# Sequence edits in a minibinder designed against a Cocleimonas TfoX/Sxy regulator

The target was a TfoX/Sxy family transcriptional regulator of competence genes from Cocleimonas.

Target sequence, possibly a single domain: MSVSAEYLAYIQDLLCDVPDVSVKAFFGGKSLRSRYRVSPEGEYQEQLEEIQFAMIIDDVLYFVVDDQSRPKYETLGMTPFEYEKKTGTVKVRKFYTAPESCFEDQDVMHEWAKEALQAASRSQ

Starting binder sequence: QPRWRRLLEEAEALAEELVANGLADAVKEIYYKMWDVFNAIEEEGDDVDLNEVYARAEEIIEELRALQ

Backbone model:
């Protein structure tokens, strides 16, 4: 498990419209966090605590989902973070791969990241 | 923040030090144990056995300290 500095910088550039993004070590990867929540109406609201909305492991970007947002990811063919154990594959259903369109258009990246932060805000 | 989160953050700090000191292979196995604890909490929610969670988290920390 690792995250290259090159990939992290690339993702941070694409996330430039998300306010106050910070990075923290997270179980062999990186947690992407913000001091802003997103309201049900889609508005950024500053708060005291940081919220994790994404992570990077092995140079793959994952967004936080909840039961409300997860079906949209699954419909697009996105998958949860997985790791292998002797007893089989473990799926971590809180984190789904970012849709490929996010990497083609910075405004699309922002829309998906904002929705991930909104999902994380609902779990707060 | 919840106590289990503080314990996992402590474990993460220990793991980072060990990786920086060249023990990445040994720490990789422990990262999977951290994920097991995290995922148990996420999947079970309020139904999770907190005594088991804390016991597993403490074992992870002990393993990391033994590698120092």
């Amino acid at each position: 498990m690792s995250v290259s500095a090159e990939y992290l910088a690339y993702i941070q550039d694409l996330l430039c419209d998300v306010p106050d993004v910070s990075v923290k070590a997270f179980f062999g990867g990186k947690s992407l966090r913000s001091r802003y929540r997103v309201s049900p109406e889609g508005e950024y609201q500053e708060q005291l605590e940081e919220i994790q909305f994404a992570m990077i492991i092995d140079d793959v970007l994952y967004f936080v989902v909840d039961d409300q947002s997860r079906p949209k990811y699954e419909t697009l063919g996105m998958t949860p973070f997985e790791y292998e154990k002797k007893t089989g594959t473990v799926k971590v259903r809180k984190f789904y791969t970012a849709p490929e369109s996010c990497f083609e258009d910075q405004d699309v990246m922002h829309e998906w990241a904002k929705e991930a932060l909104q999902a994380a805000s609902r779990s707060q | 923040q919840p106590r289990w989160r503080r314990l996992l953050e402590e474990a993460e700090a220990l793991a980072e030090e060990l990786v920086a000191n060249g023990l990445a292979d040994a720490v990789k196995e422990i990262y999977y144990k951290m994920w097991d604890v995290f995922n148990a909490i996420e999947e079970e929610g309020d139904d999770v056995d907190l005594n088991e969670v804390y016991a597993r988290a403490e074992e992870i920390i002990e393993e990391l300290r033994a590698l120092q």

All structures and outcomes described here were predicted computationally, and none was checked by experiment.

Round 1. The starting binder, the first parent sequence, received the edits aspartate 36 to glutamate and glutamate 43 to glutamine, both in helix 2. Asp36 had packed against target Tyr83 and Lys85, with hydrogen bonds to the former and a salt bridge to the latter; Glu43 had grazed target Arg93. The variant's predicted affinity was lower than that of the parent sequence. Glu36 kept the salt bridge and Tyr83 packing but lost the hydrogen bonds, while Gln43 grazed target Lys91. The longer acid probably fitted less precisely, although neither edit was tested alone.

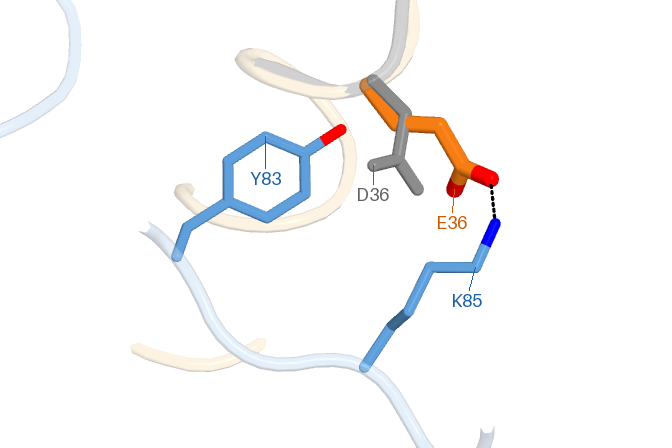
Binder aspartate 36 (gray) to glutamate (orange), with target Tyr83 and Lys85 in blue. Here and below, any dashes link polar atoms that lie close in one sampled model; the discussion ignores those that don't recur across predictions.

Round 2. Binder glutamate 44, a helix 2 residue without persistent target contact, was changed to glutamine. With this edit in place, predicted binding stayed level, and the parent sequence was retained. Gln44 also stayed clear of the target, suggesting that charge here mattered little.

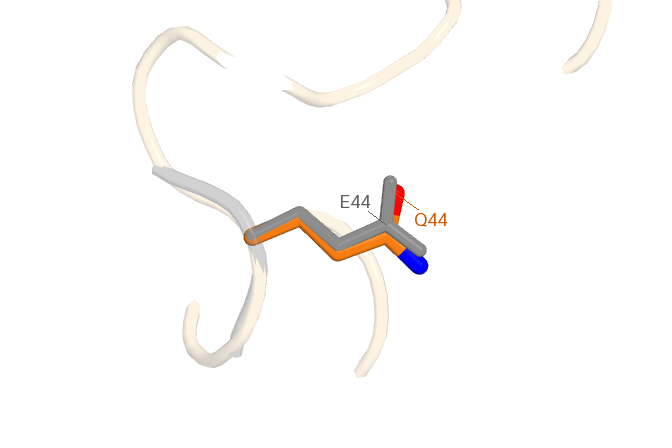
Binder glutamate 44 to glutamine, with no target residue near enough to show.

Round 3. The binder edits were glutamate 16 to glutamine, in helix 1, and aspartate 36 to arginine. Glu16 had rested against target Ala25, and Asp36 had bonded to target Tyr83 and Lys85. Together, these interface edits were predicted to disfavor binding strongly. Gln16 still met Ala25, but Arg36 kept only packing against Tyr83. Placing a positive charge beside Lys85, at the expense of the salt bridge and hydrogen bonds, was the likeliest cause.

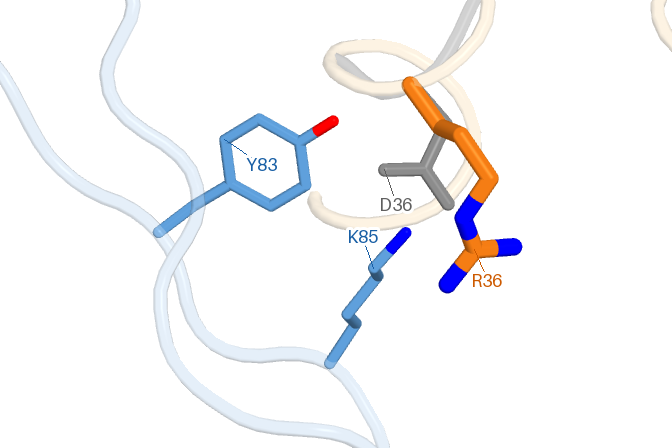
Binder aspartate 36 to arginine, beside target Tyr83 and Lys85.

Round 4. Binder aspartate 36 was changed to serine and asparagine 39 to glycine. Asp36 had engaged target Tyr83 and Lys85, while Asn39, a helical turn away, had lain against target Val92. The variant was expected to come out far behind the parent sequence if tested. Ser36 only brushed its neighbors, Gly39 made no lasting contact, and binder Phe38 lost its packing with target Lys94. The shorter residues apparently could not span the gap, and glycine may also have loosened the helix.

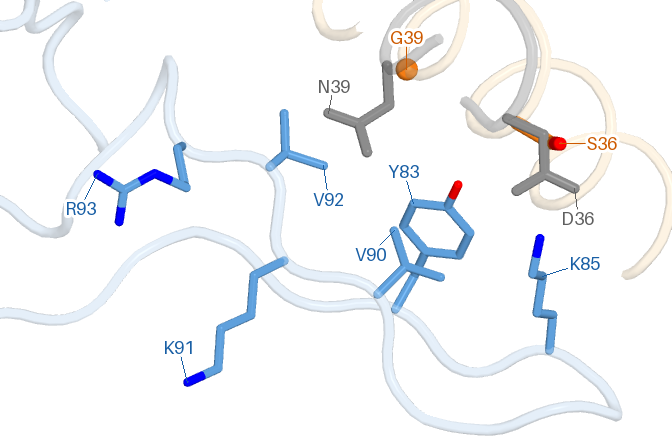
Binder aspartate 36 to serine and asparagine 39 to glycine, with target Tyr83, Lys85 and Val90 through Arg93.

Round 5. The binder edits were glutamate 16 to leucine, at the contact with target Ala25, and aspartate 36 to glutamate, at the contact with target Tyr83 and Lys85. The predicted outcome was a loss of binding. Leu16 still touched Ala25, whereas Glu36 retained only the Lys85 salt bridge. The resemblance to round 1 pointed to the shared edit, suggesting that position 36 needed the geometry of aspartate as well as its charge.

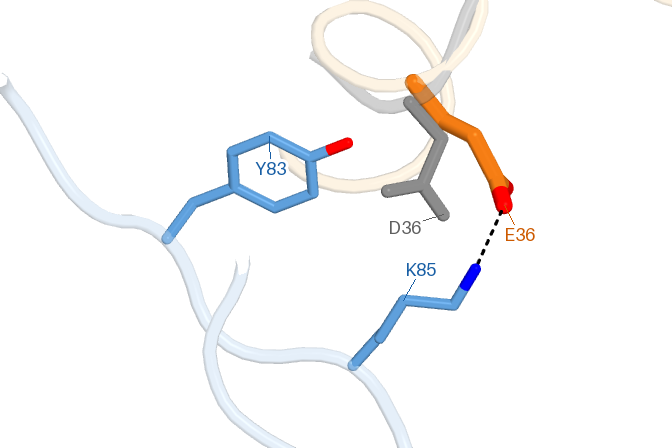
Binder aspartate 36 to glutamate, next to target Tyr83 and Lys85.

Round 6. Binder tyrosine 32 was changed to valine and alanine 57 to leucine. Tyr32, in helix 2, had packed against target Met1 and Tyr83; Ala57, in helix 3, had no stable target contact. Next to the parent sequence, the variant was predicted to bind better, and both edits were carried forward. Val32 touched only Tyr83, and Leu57 stayed off the interface. Binder Tyr31 gained a hydrogen bond to the backbone of target Gly28, while binder Trp35 lost one to that of target Phe27. Valine may have eased crowding, or leucine may have steadied the fold; their contributions were not separated.

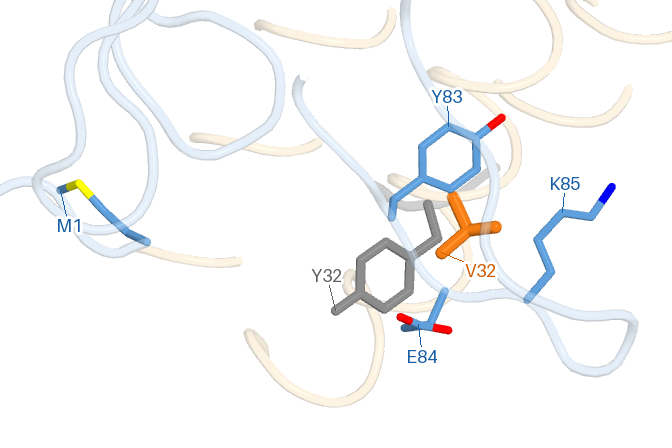
Binder tyrosine 32 to valine, with target Met1, Tyr83, Glu84 and Lys85.

Round 7. Binder phenylalanine 38, in helix 2, was changed to tyrosine. Its ring had sat among target Phe26, Phe27, Lys94 and Phe95. Computed affinity was similar to that of the new parent sequence, and the edit was not kept. Tyr38 preserved this packing and hydrogen-bonded to Lys94, while binder Glu12 lost its packing with target Ala25. The site seemed to accommodate the hydroxyl without net benefit.

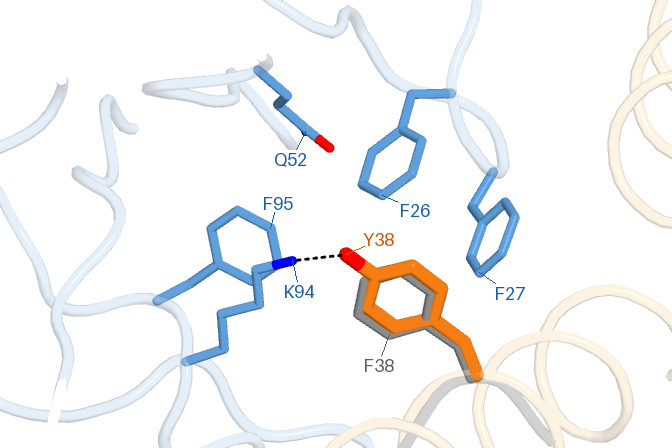
Binder phenylalanine 38 to tyrosine, among target Phe26, Phe27, Gln52, Lys94 and Phe95.

Round 8. The binder edits were glutamate 16 to lysine and tyrosine 31 to asparagine. Glu16 had touched target Ala25; Tyr31, in helix 2, had covered target Phe27 and Gly28 and hydrogen-bonded to the Gly28 backbone. With both edits in place, modelled binding fell. Lys16 and Asn31 made only glancing contact with Ala25 and Phe27, respectively. Removing the ring from this target loop probably contributed, though the charge reversal could also have done so.

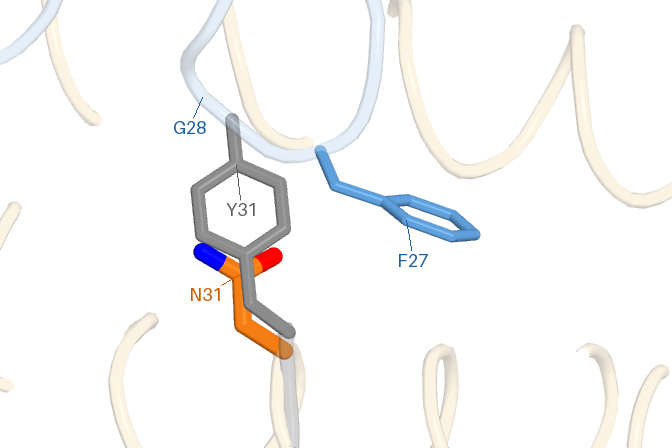
Binder tyrosine 31 to asparagine, beside target Phe27 and Gly28.

Round 9. Binder glutamate 9 and phenylalanine 38 were each changed to methionine. Glu9, in helix 1, had formed a salt bridge with target Lys24, and Phe38 had contacted target Phe26, Phe27, Lys94 and Phe95. These edits within the binding region were predicted to disfavor binding. Met9 had no regular partner, and Met38 reached only Phe26 and Phe27. The missing charge pair, the reduced packing or both could have been responsible.

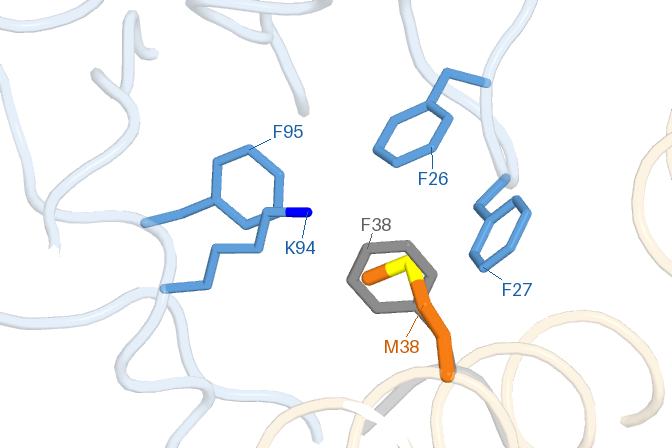
Binder phenylalanine 38 to methionine, with target Phe26, Phe27, Lys94 and Phe95.

Round 10. Binder phenylalanine 38 was changed to glycine, removing the ring that had lain between target Phe26, Phe27, Lys94 and Phe95. The computed outcome was a loss of binding. Gly38 scarcely reached Phe27, and binder Tyr31 lost its hydrogen bond to target Gly28. Binder Glu16 gained a salt bridge with target Lys30, and binder Trp35 gained packing with target Met1 and a hydrogen bond to the Phe27 backbone. These additions apparently could not offset the lost aromatic packing or glycine's flexibility.

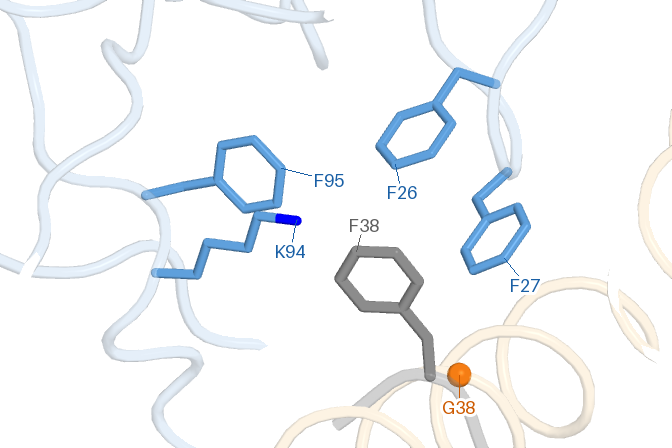
Binder phenylalanine 38 to glycine, facing target Phe26, Phe27, Lys94 and Phe95.

Round 11. Binder glutamate 12, in helix 1, was changed to arginine. Glu12 had packed against target Ala25 and Phe26 and hydrogen-bonded to the backbone of target Phe27. If tested, this variant was expected to trail the parent sequence by a wide margin. Arg12 kept only the Ala25 contact. Binder Tyr31 lost its hydrogen bond to target Gly28, although binder Trp35 regained one to Phe27. The loop backbone probably called for a hydrogen-bond acceptor at position 12, which arginine's bulky, positive side chain could not supply.

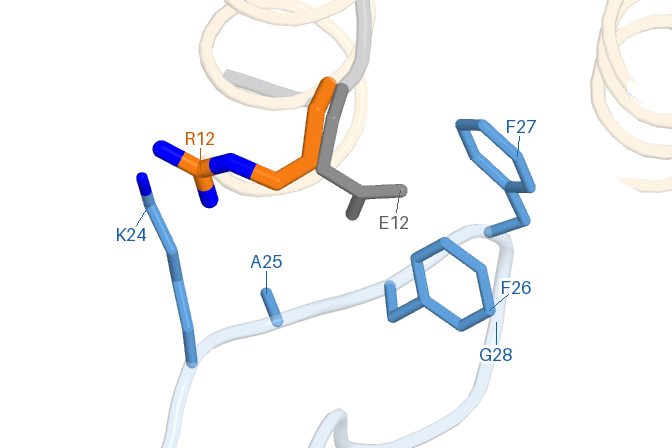
Binder glutamate 12 to arginine, alongside target Lys24 through Gly28.

Round 12. Binder glutamate 12, the partner of target Ala25, Phe26 and the Phe27 backbone, was changed to asparagine. Compared with the parent sequence, the variant was predicted to bind better, and it became the new parent sequence. Asn12 preserved the packing and the hydrogen bond. New salt bridges joined binder Glu9 to target Arg33 and binder Glu16 to target Lys30, while binder Trp35 lost its packing with Phe26. The shorter amide, still able to accept a hydrogen bond, may have let helix 1 settle nearer these basic residues.

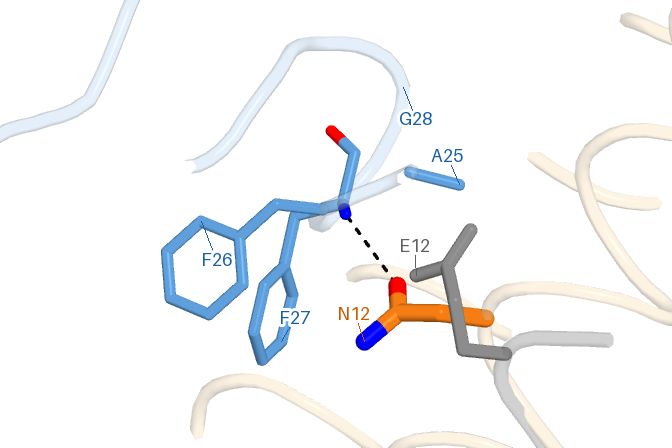
Binder glutamate 12 to asparagine, alongside target Ala25, Phe26, Phe27 and Gly28.

Round 13. Binder tryptophan 35, in helix 2, was changed to phenylalanine. Trp35 had occupied a hydrophobic site formed by target Phe27, Met55, Ile57, Phe81, Tyr83, Val92 and Phe95. Predicted affinity was lower than that of the parent sequence. Phe35 picked up target Met1 but no longer reached Met55, Val92 or Phe95, and binder Asn12 added packing against Phe27. The smaller ring probably left the site underfilled.

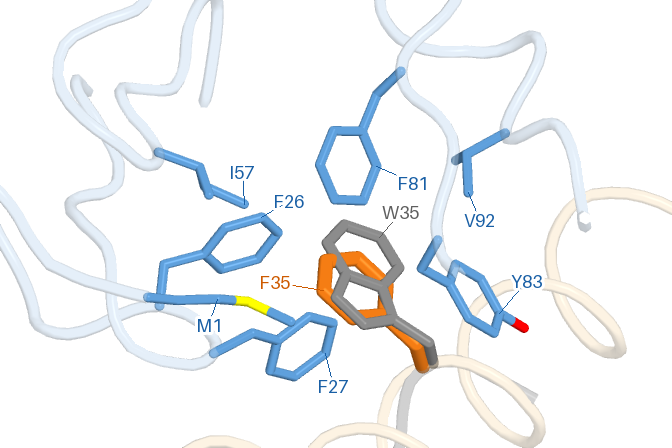
Binder tryptophan 35 to phenylalanine, with target residues including Phe27, Ile57, Phe81, Tyr83 and Val92.

Round 14. Binder glutamate 59, in helix 3 and without lasting target contact, was changed to alanine. With alanine in place, modelled binding held level, and the parent sequence was unchanged. Ala59 likewise lay outside the interface, which probably explained the neutral result.

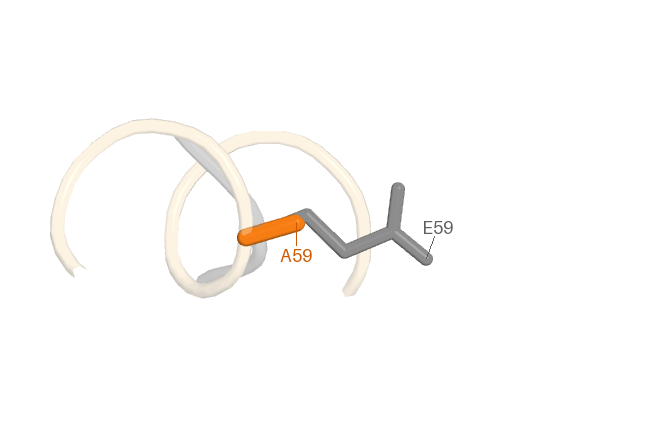
Binder glutamate 59 to alanine, with no target residue close enough to draw.

Round 15. Binder glutamate 9, which had formed salt bridges with target Lys24 and Arg33, was changed to aspartate. This interface edit had a neutral influence on predicted binding and was not adopted. Asp9 maintained the bridges, suggesting that charge mattered more than length here. Binder Arg5 gained a hydrogen bond to target Gln52 but also approached the like-charged Arg33, effects that may have cancelled.

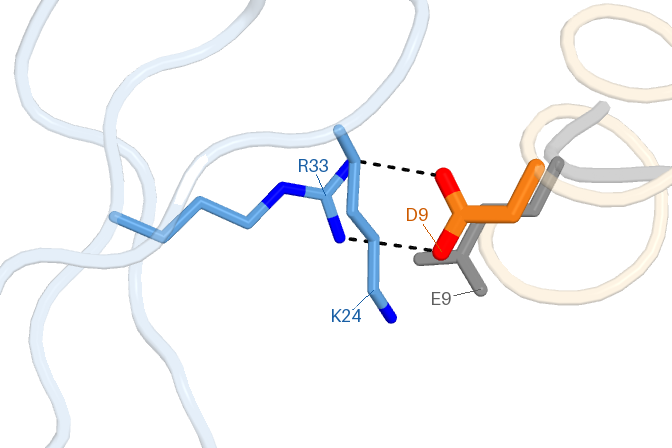
Binder glutamate 9 to aspartate, with target Lys24 and Arg33.

Round 16. The binder edits glutamate 9 to aspartate and phenylalanine 38 to tyrosine were combined. Glu9 had paired with target Lys24 and Arg33, and Phe38 had touched target Phe26, Phe27, Lys94 and Phe95. The variant was expected to test level with the parent sequence, which was retained. Asp9 kept its salt bridges, Tyr38 kept the aromatic partners but not Lys94, and binder Arg5 again hydrogen-bonded to target Gln52. Both edits appeared to conserve the essential chemistry.

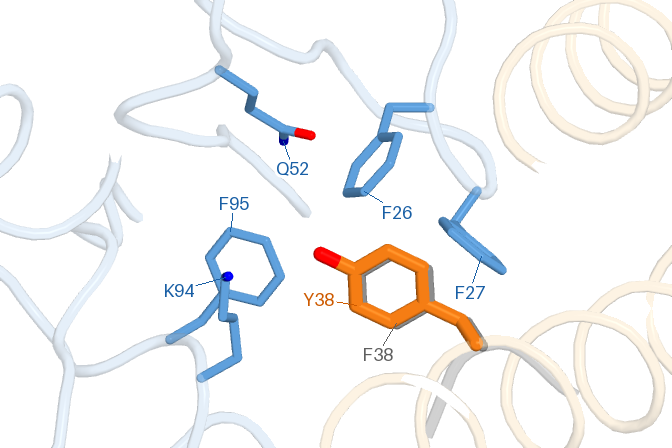
Binder phenylalanine 38 to tyrosine, near target Phe26, Phe27, Gln52, Lys94 and Phe95.

Round 17. Binder leucine 14 was changed to isoleucine and phenylalanine 38 to tyrosine. Leu14, in helix 1, had no regular target partner; Phe38 had met target Phe26, Phe27, Lys94 and Phe95. The predicted outcome was no real change in binding, and neither edit was kept. Ile14 stayed off the target, while Tyr38 preserved the packing and hydrogen-bonded to Lys94. That bond may have been offset elsewhere: binder Arg5 neared the positive Lys94, and binder Leu8 and Trp35 lost packing with target Phe27 and Ile57, respectively.

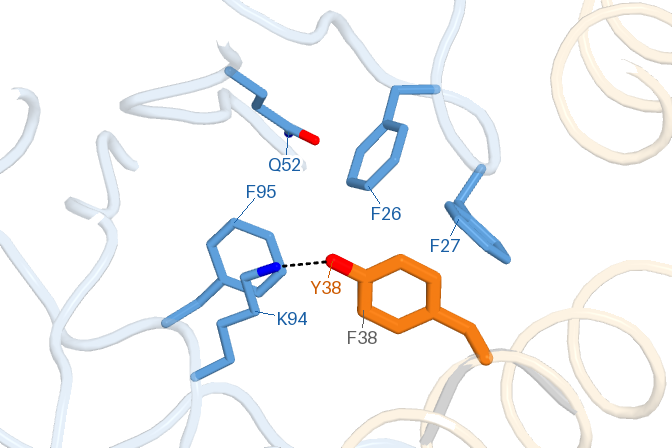
Binder phenylalanine 38 to tyrosine, with target Phe26, Phe27, Gln52, Lys94 and Phe95.

Round 18. The binder edits were tyrosine 31 to phenylalanine and phenylalanine 38 to methionine. Tyr31 had covered target Phe27 and Gly28, bonding to the latter's backbone; Phe38 had contacted target Phe26, Phe27, Lys94 and Phe95. Next to the parent sequence, the variant was predicted to bind worse. Phe31 kept its packing without the hydrogen bond, and Met38 lost Lys94. Binder Trp35 exchanged target Ile57 for Phe26, binder Asp36 lost its backbone hydrogen bond with target Tyr83, and binder Asn39 switched its hydrogen bond from the target Lys91 backbone to Tyr83. Helix 2 may have shifted, but neither edit could be singled out.

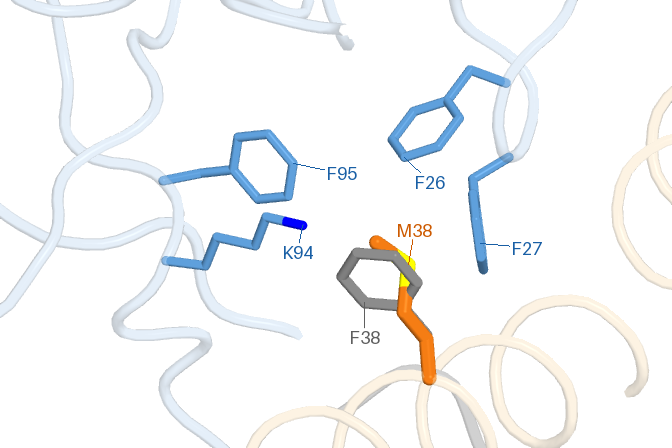
Binder phenylalanine 38 to methionine, among target Phe26, Phe27, Lys94 and Phe95.

The best design overall came from round 12 and carried glutamate 12 to asparagine, tyrosine 32 to valine and alanine 57 to leucine. It was predicted to bind better than the starting binder, and its interface was modelled with confidence.

Final binder sequence: QPRWRRLLEEANALAEELVANGLADAVKEIYVKMWDVFNAIEEEGDDVDLNEVYARLEEIIEELRALQ

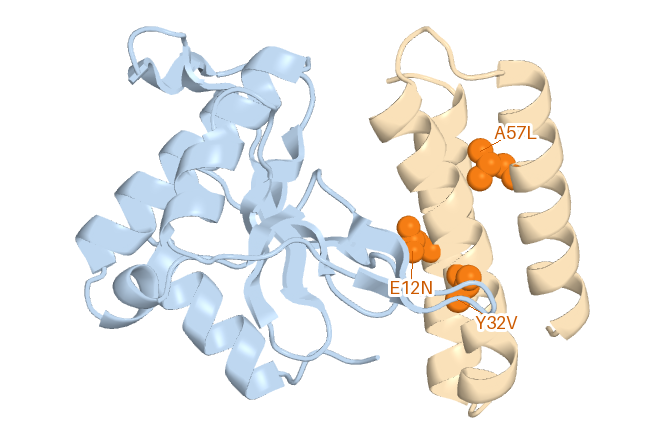
The final complex, with the target pale blue, the binder pale orange and side chains that differ from the start as orange spheres.

Taken together, the predictions favored an aromatic face on binder helix 2. Tryptophan at 35 filled the hydrophobic site, phenylalanine or tyrosine at 38 met target Phe26, Phe27 and Phe95, and tyrosine at 31 covered target Phe27 and Gly28. Aspartate at 36 suited target Tyr83 and Lys85; every variant replacing it was predicted to bind worse, although each carried a second edit. Valine at 32 and leucine at 57 were favored as a pair.

On helix 1, the predictions favored a compact hydrogen-bond acceptor, asparagine, at 12 for the target Phe27 backbone, and either acid at 9 for target Lys24 and Arg33. Binder Glu16 paired with target Lys30, and binder Asn39 met target Lys91 and Val92, but neither was edited alone. Binder Leu8 and Met34, against target Phe27, and binder Glu42, paired with target Lys94, completed the interface and were never varied.

The predictions argued against arginine at 12, phenylalanine at 35 and glycine at 38. Paired edits also cast doubt on arginine, serine or glutamate at 36, methionine at 9 or 38, glycine at 39 and replacement of binder Tyr31. Removing charges outside the interface, at binder positions 44 and 59, brought no predicted gain.